Biochemist: The target is a flavin reductase family protein from Solirubrobacterales.

Target sequence: MQPLPADALRAAMGHFATGVTVVTAGPGRDPHGSTVNAITSVSLAPPLLLICLREDSLTLGALLTAGHFGVNVLREHQTSIAKRFARRGASWDGVTYSQGIVGGVPVIDGALATLECAVHDVADGGDHRIIVGQVLAVEHPEEHVSPLLFYRGTFTKLGA

Starting nanobody, numbered sequentially along the chain: QVQLQESGGGLVQAGGSLRLSCAASGTTSKIFMEGWYRQAPGKERELVAGIYLGFYKKYADSVKSRFTISRDNAKNTVYLQMNSLKPEDTAVYYCAASLIPNVDDFYWGQGTQVTVSS

The two are predicted to dock like this:
């Protein structure tokens, strides 16, 4: 059987609309972030989610050495944040964030929701690493706020 | 409580090799980080190599490709293979372990001297 071309898989998976997150790690003065849509809930008891990060991601290195990470679910008007952290070595200049209560993980201000996680398990994912996180803290605004979406390779919003 | 005992240090010629061992004992729970730090005279203690979460290896830039950290789970022992040694590698080498993700809560070995002569 011939290996599936990467662009064929990417095109097919692009039909699965997702929200968009920035995964953050590295407490203190050295924050790291990566835009991630490869995320899912895993379990309610214990409360688990998973994310996938590229094997060569700087955020992955920070996450593994810190043992904690943040998941910042983006709202519809945060496309610039999403594009920023889709790049390797993204600058945090002008990004408003605080230190979370779990391991001091960076928490991006204005996110639709934030989840602060301890690393629960790590598995091989080919050119990515699968990270299972135990969710230890969550916050989300009480007001209705619409999410940023990713569909067919493009950032979009509900009702577009 | 974790107790760490280093061995394998000594005097070696530049270009030579040494293997350090760190045997762990005591009441052990799941270890977050284990590895090696070193301290040269007049300098601060610095990370040489660490194993995080039982698998992820990180090395100081100064020792990349020359040093290899490994673990023998059956012997509860961490090794540091040091190849192509340079006089700049001269230091006291300390085994370190942490049970939680926090750089302030390390258990330390007593240290083993490594001296690299030209």
């Amino acid at each position: 059987m011939q290996p599936l071309p990467a662009d064929a898989l990417r095109a097919a998976m692009g039909h699965f609309a997702t929200g968009v997150t920035v995964v953050t790690a590295g407490p203190g003065r050295d924050p790291h972030g990566s835009t991630v849509n490869a995320i899912t809930s895993v379990s309610l008891a214990p409360p688990l989610l998973l994310i996938c990060l590229r094997e060569d991601s700087l955020t992955l290195g920070a996450l593994l050495t810190a043992g904690h990470f943040g998941v910042n679910v983006l709202r519809e008007h945060q496309t610039s944040i999403a594009k920023r952290f889709a790049r390797r070595g993204a600058s945090w200049d002008g990004v408003t964030y605080s230190q979370g209560i779990v391991g001091g993980v960076p928490v991006i201000d204005g996110a639709l929701a934030t989840l602060e996680c301890a690393v629960h398990d790590v598995a091989d994912g080919g050119d990515h690493r699968i990270i299972v996180g135990q969710v230890l803290a969550v916050e989300h605004p009480e007001e209705h706020v619409s999410p940023l979406l990713f569909y067919r390779g493009t950032f979009t919003k509900l009702g577009a | 409580q974790v107790q760490l005992q280093e061995s394998g240090g000594g005097l070696v010629q530049a270009g030579g090799s040494l293997r350090l061992s760190c045997a762990a004992s005591g009441t052990t729970s799941k270890i977050f980080m284990e590895g090696w730090y070193r301290q040269a005279p007049g300098k601060e203690r610095e990370l040489v190599a660490g194993i995080y979460l039982g698998f992820y290896k990180k090395y100081a830039d100064s020792v990349k490709s020359r040093f290899t950290i490994s673990r023998d789970n059956a012997k509860n022992t961490v090794y540091l293979q040091m190849n192509s040694l340079k006089p700049e590698d001269t230091a006291v080498y300390y085994c370190a372990a942490s049970l939680i993700p926090n750089v302030d809560d390390f258990y330390w070995g007593q240290g083993t001297q490594v001296t690299v002569s030209s």

Structural biologist: All structures and binding effects here are computed, not measured.

Biochemist: In the binder's CDR2, L53 touches target L64 and V119, and Y56 touches target L64 and T65. Is L53M+Y56L predicted to bind more strongly, more weakly or the same?

Structural biologist: Far more weakly. The mutant has no reliable pose. Both replacements are hydrophobic, so shape may matter as well as greasiness.

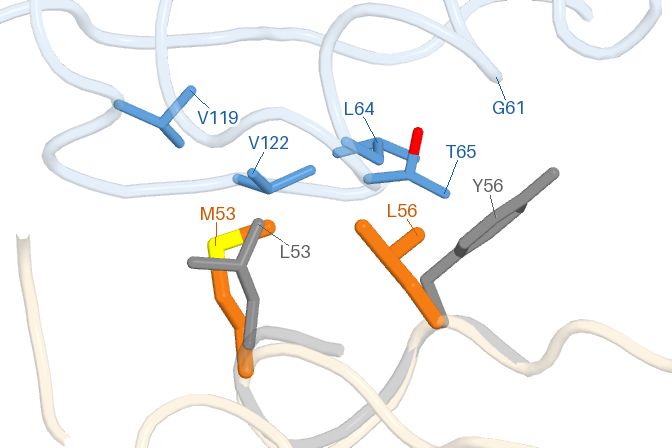
L53M+Y56L is overlaid on the earlier pose, with old side chains gray, new ones orange and target residues, including L64, T65 and V119, blue. The close-ups each come from a single predicted structure, whose polar contacts are dashed; the text follows the consensus of the predictions, so the two can differ.

Biochemist: Binder Y52 rests on target T65, L53 on target L64 and V119, and F55 on target L64 and V122. Does Y52A+L53F+F55R cost us any binding?

Structural biologist: Yes, predicted binding falls, and no clear pose emerges. Removing the ring at 52 and bringing a charge to a hydrophobic patch could both hurt.

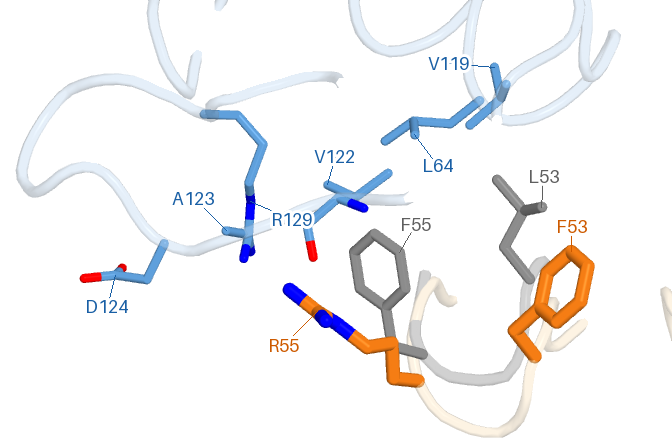
L53F+F55R is overlaid near target L64, V119, V122 and R129.

Biochemist: Binder Y52 and Y56 share target T65, while P101 in CDR3 meets target G67 and H68. Which way does Y52P+Y56S+P101L shift affinity?

Structural biologist: Sharply downward, by prediction. The binder cannot be placed with confidence. Two rings are gone, and proline may distort CDR2.

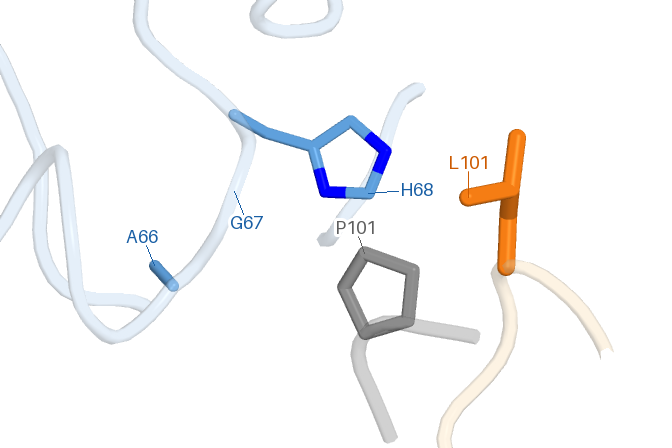
P101L is overlaid near target A66, G67 and H68.

Biochemist: Binder F32 and P101 touch target G67, and Y56 touches target L64 and T65. Is F32W+Y56P+P101E stronger, weaker or unchanged?

Structural biologist: Much weaker in the prediction, with no dependable pose. Losing the ring at 56 is a plausible cause, though the mutations cannot be separated.

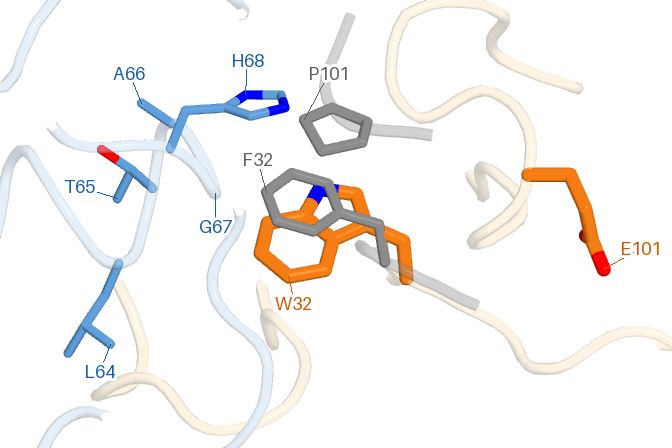
F32W+P101E is overlaid near target L64, G67 and H68.

Biochemist: Binder F32 sits on target G67, F55 on target L64 and V122, and K58 grazes target T65. Is there a cost to F32L+F55V+K58G?

Structural biologist: Yes, binding is expected to weaken. The pose is uncertain, but the smaller side chains may cover the target less well.

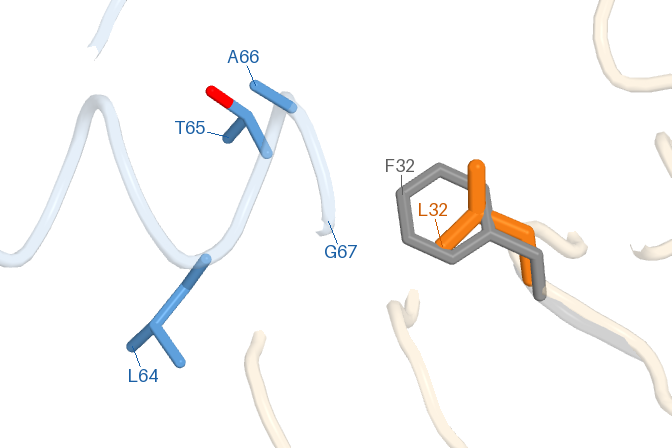
F32L is overlaid near target L64, T65 and G67.

Biochemist: Binder S98 and F106, in CDR3, make no consistent target contact. Where does S98T+F106P move affinity?

Structural biologist: Downward; predicted affinity drops and the pose is unresolved. Contacts don't explain this, though the loop's shape might change.

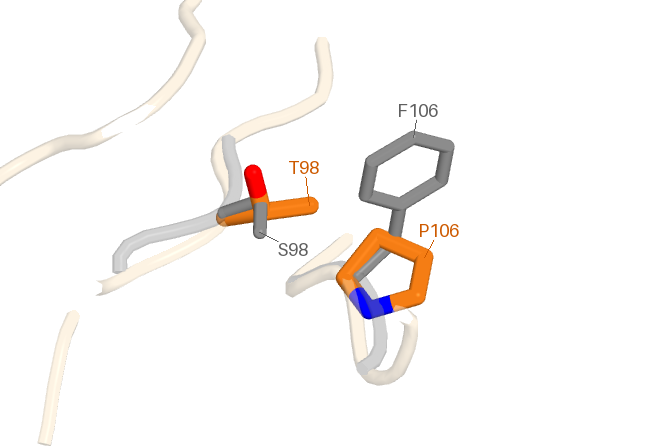
S98T+F106P is overlaid on the earlier pose, with no target residue close enough to draw.

Biochemist: Binder Y52 touches target T65, and Y56 touches target L64 and T65. How would you class Y52L+Y56W: stronger, weaker or unchanged?

Structural biologist: Weaker, as modelled, so the starting design remains the current lead. No pose is convincing. Perhaps leucine cannot replace the ring at 52, or tryptophan is too bulky against the target helix.

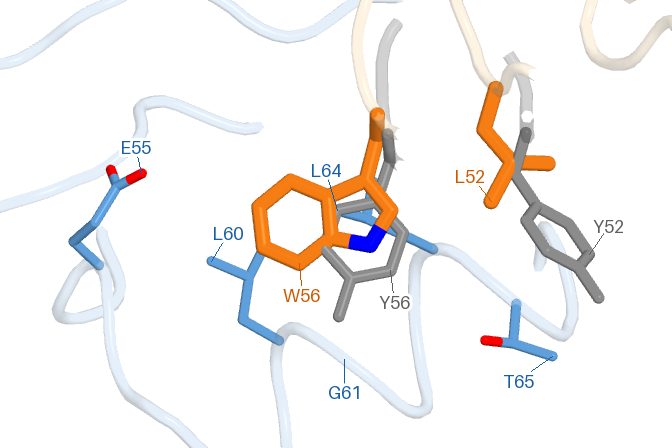
Y52L+Y56W is shown with target L60, G61, L64 and T65.

Biochemist: Binder I100 has no stable contact, and P101 lies against target G67 and H68. Does I100M+P101T cost us anything?

Structural biologist: No, it gains predicted binding and becomes the current lead. M100 reaches target H120, while T101 makes no lasting contact. Flexible methionine lying against the histidine ring may outweigh the lost proline contacts.

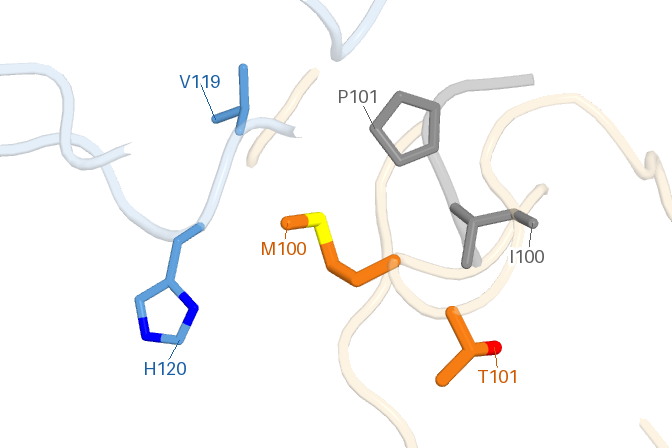
I100M+P101T is shown near target V119 and H120, with the old binder overlaid.

Biochemist: Binder F32 now touches target T65, A66 and G67. L53 meets target L64 and V119, and Y56 meets target G61, L64 and T65. Predict the direction for F32Y+L53A+Y56F.

Structural biologist: Upward; computed affinity rises, and all three carry forward. Y32 hydrogen-bonds to the backbone of target L64 and leans on that residue and V119. A53 touches target V122, and F56 keeps the tyrosine's contacts. Binder Y52 gains target L64, V103 gains target G67, and D104 hydrogen-bonds to target H68, although F55 loses target V122. The new hydroxyl may anchor CDR1 while the small alanine lets CDR2 settle.

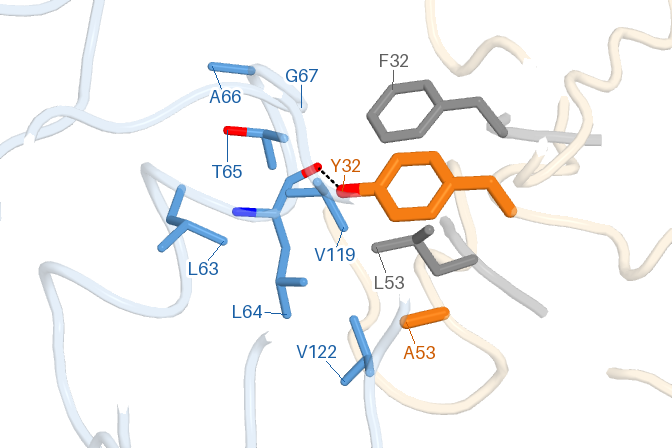
F32Y+L53A is shown with target L64, G67, V119 and V122.

Biochemist: Binder K30 in CDR1 forms a salt bridge with target D121. Y52 covers target L64 and T65, and A53 touches target V122. Is K30Y+Y52K+A53M stronger, weaker or the same?

Structural biologist: Far weaker by prediction, without a trustworthy pose. Tyrosine cannot keep the salt bridge, lysine puts a charge by target L64, and methionine may crowd position 53.

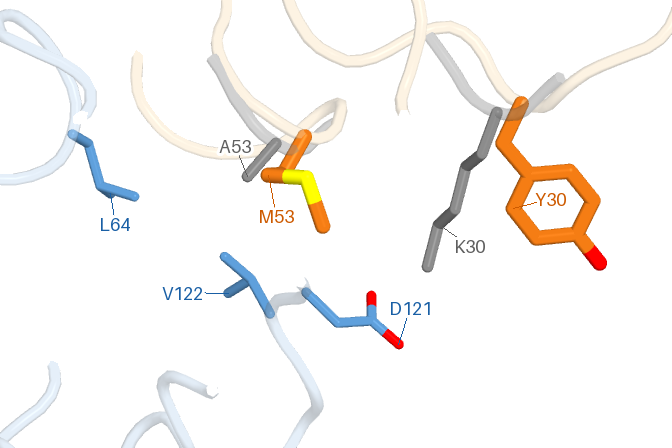
K30Y+A53M is overlaid near target L64, D121 and V122.

Biochemist: Binder K30 pairs with target D121, K57 has no regular contact, and D104 hydrogen-bonds to target H68. Do we lose binding with K30R+K57I+D104F?

Structural biologist: No, modelled binding improves, making this the current lead. R30 keeps the salt bridge and adds a hydrogen bond to the backbone of target V122. F104 lies against target G67, H68 and A118, I57 stays unengaged, and Y32 loses target G67. The ring's broader coverage and arginine's extra bond could both contribute.

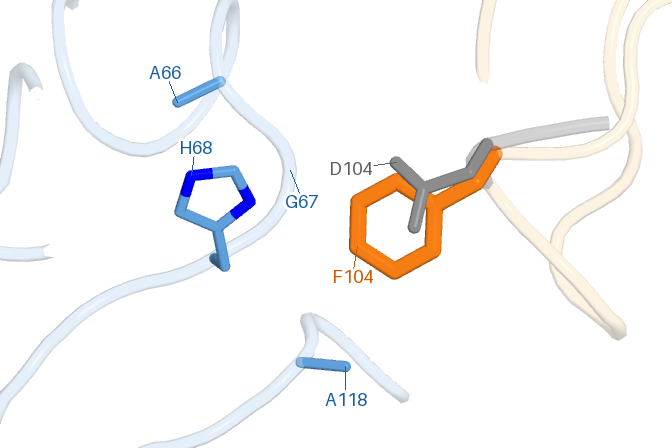
D104F is shown with target G67, H68 and A118.

Biochemist: Binder Y52 covers target L64 and T65, and F104 covers target G67, H68 and A118. Which way does Y52L+F104Q take affinity?

Structural biologist: Steeply downward in the prediction, leaving no reliable pose. Both positions lose flat rings that probably suit these surfaces.

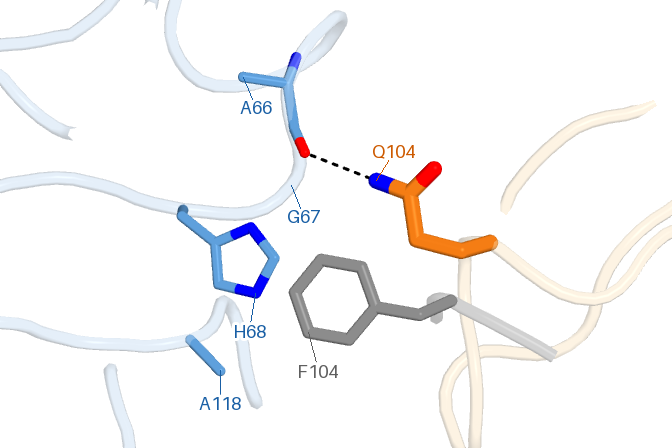
F104Q is shown with target G67, H68 and A118.

Biochemist: Neither T101 nor F106 of the binder holds a steady contact. Is T101P+F106P stronger, weaker or unchanged?

Structural biologist: Stronger, as computed, and it becomes the current lead. The restored P101 now touches target H120, and M100 gains target V122. F104 loses target A118, and P106 remains unengaged. The prolines may stiffen CDR3 usefully. F106P fares worse alongside S98T in the starting design, so context seems to matter.

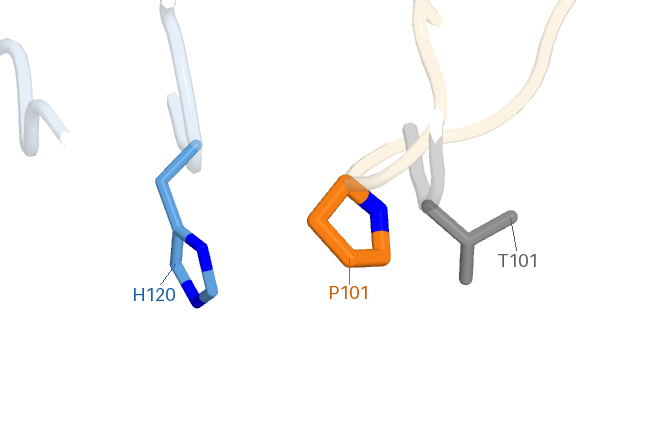
T101P is shown with target H120.

Biochemist: Binder R30 now only brushes target H120 and D121. Y32 hydrogen-bonds to target L64 and touches target V119 and V122, while F55 meets target L60, L64 and R129. Does R30M+Y32N+F55K cost binding?

Structural biologist: Yes, a large loss is predicted, with no clear pose. Asparagine is probably too short for tyrosine's hydrogen bond, and lysine may be repelled by target R129.

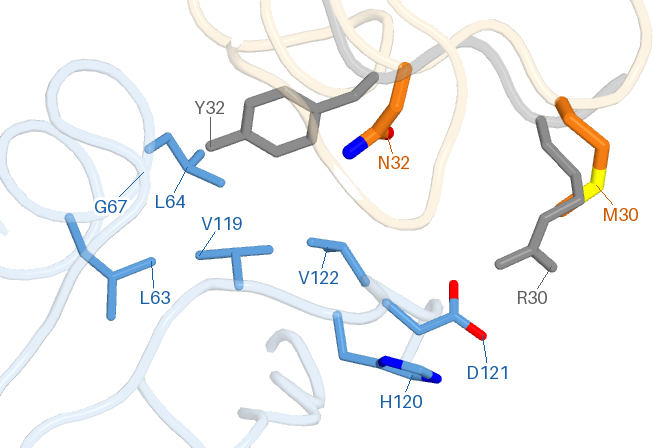
R30M+Y32N is overlaid near target L64, V119, D121 and V122.

Biochemist: Binder R30 skims target H120 and D121, and F104 rests on target G67 and H68. Where does R30Y+F104S send affinity?

Structural biologist: Far downward, as modelled. Neither new residue holds a contact. Binder F55 also loses target L60, M100 loses target V122, and P101 loses target H120. The ring at 104 may help seat the wider interface, though R30Y could share the blame.

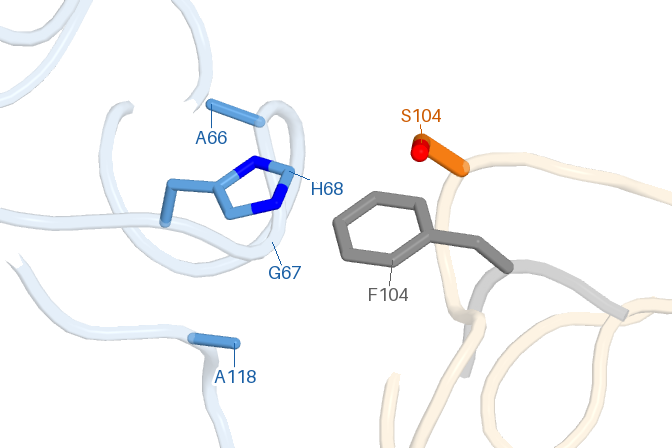
F104S is shown with target G67, H68 and A118.

Biochemist: Binder Y52 and F56 both cover target L64 and T65, and F56 also meets target G61. Is Y52N+F56N stronger, weaker or the same?

Structural biologist: Much weaker in predicted binding. The binder adopts a different pose, with N52 on target G153 and N56 unengaged. Small polar side chains probably cannot cover the helix as the rings do.

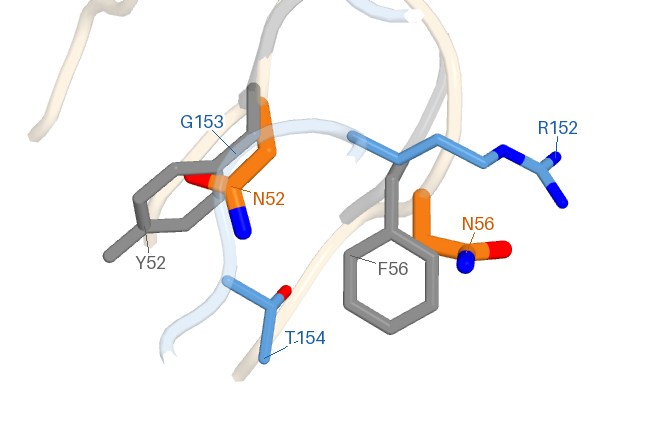
Y52N+F56N is shown near target R152, G153 and T154, with the old binder overlaid.

Biochemist: Which design comes out best overall?

Structural biologist: The one carrying K30R+F32Y+L53A+Y56F+K57I+I100M+D104F+F106P. It is predicted to bind far better than the start, with moderate confidence in its interface.

Final sequence: QVQLQESGGGLVQAGGSLRLSCAASGTTSRIYMEGWYRQAPGKERELVAGIYAGFFIKYADSVKSRFTISRDNAKNTVYLQMNSLKPEDTAVYYCAASLMPNVFDPYWGQGTQVTVSS

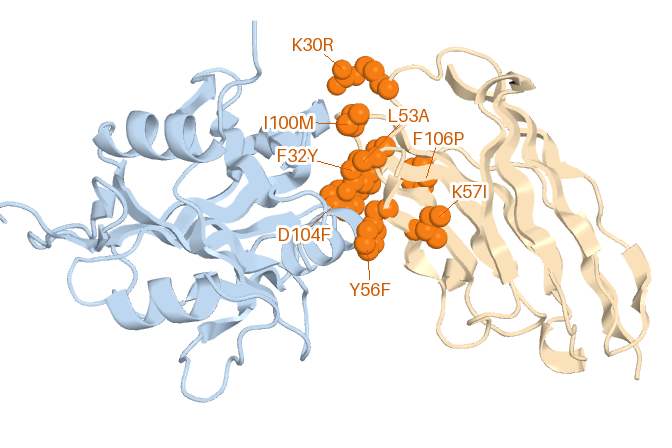
The final complex is shown with the target pale blue, the binder pale orange and side chains that differ from the start as orange spheres.

Biochemist: What does this target want from a binder?

Structural biologist: The predictions favor aromatic cover of the target helix around L64 and T65, supplied by binder Y52, F55 and F56, with K58 also touching target T65. They favor tyrosine at binder 32 to hydrogen-bond to the backbone of target L64, and a small residue at 53 against target V122. In CDR3, they favor methionine at 100 and proline at 101 along the target strand from H120 to V122, and a ring at 104 over target G67 and H68.

Every mutant combines mutations, so these preferences are inferences. The predictions argue most consistently against replacing the rings at binder 32, 52, 55, 56 and 104 with aliphatic, small polar or charged side chains, or with proline.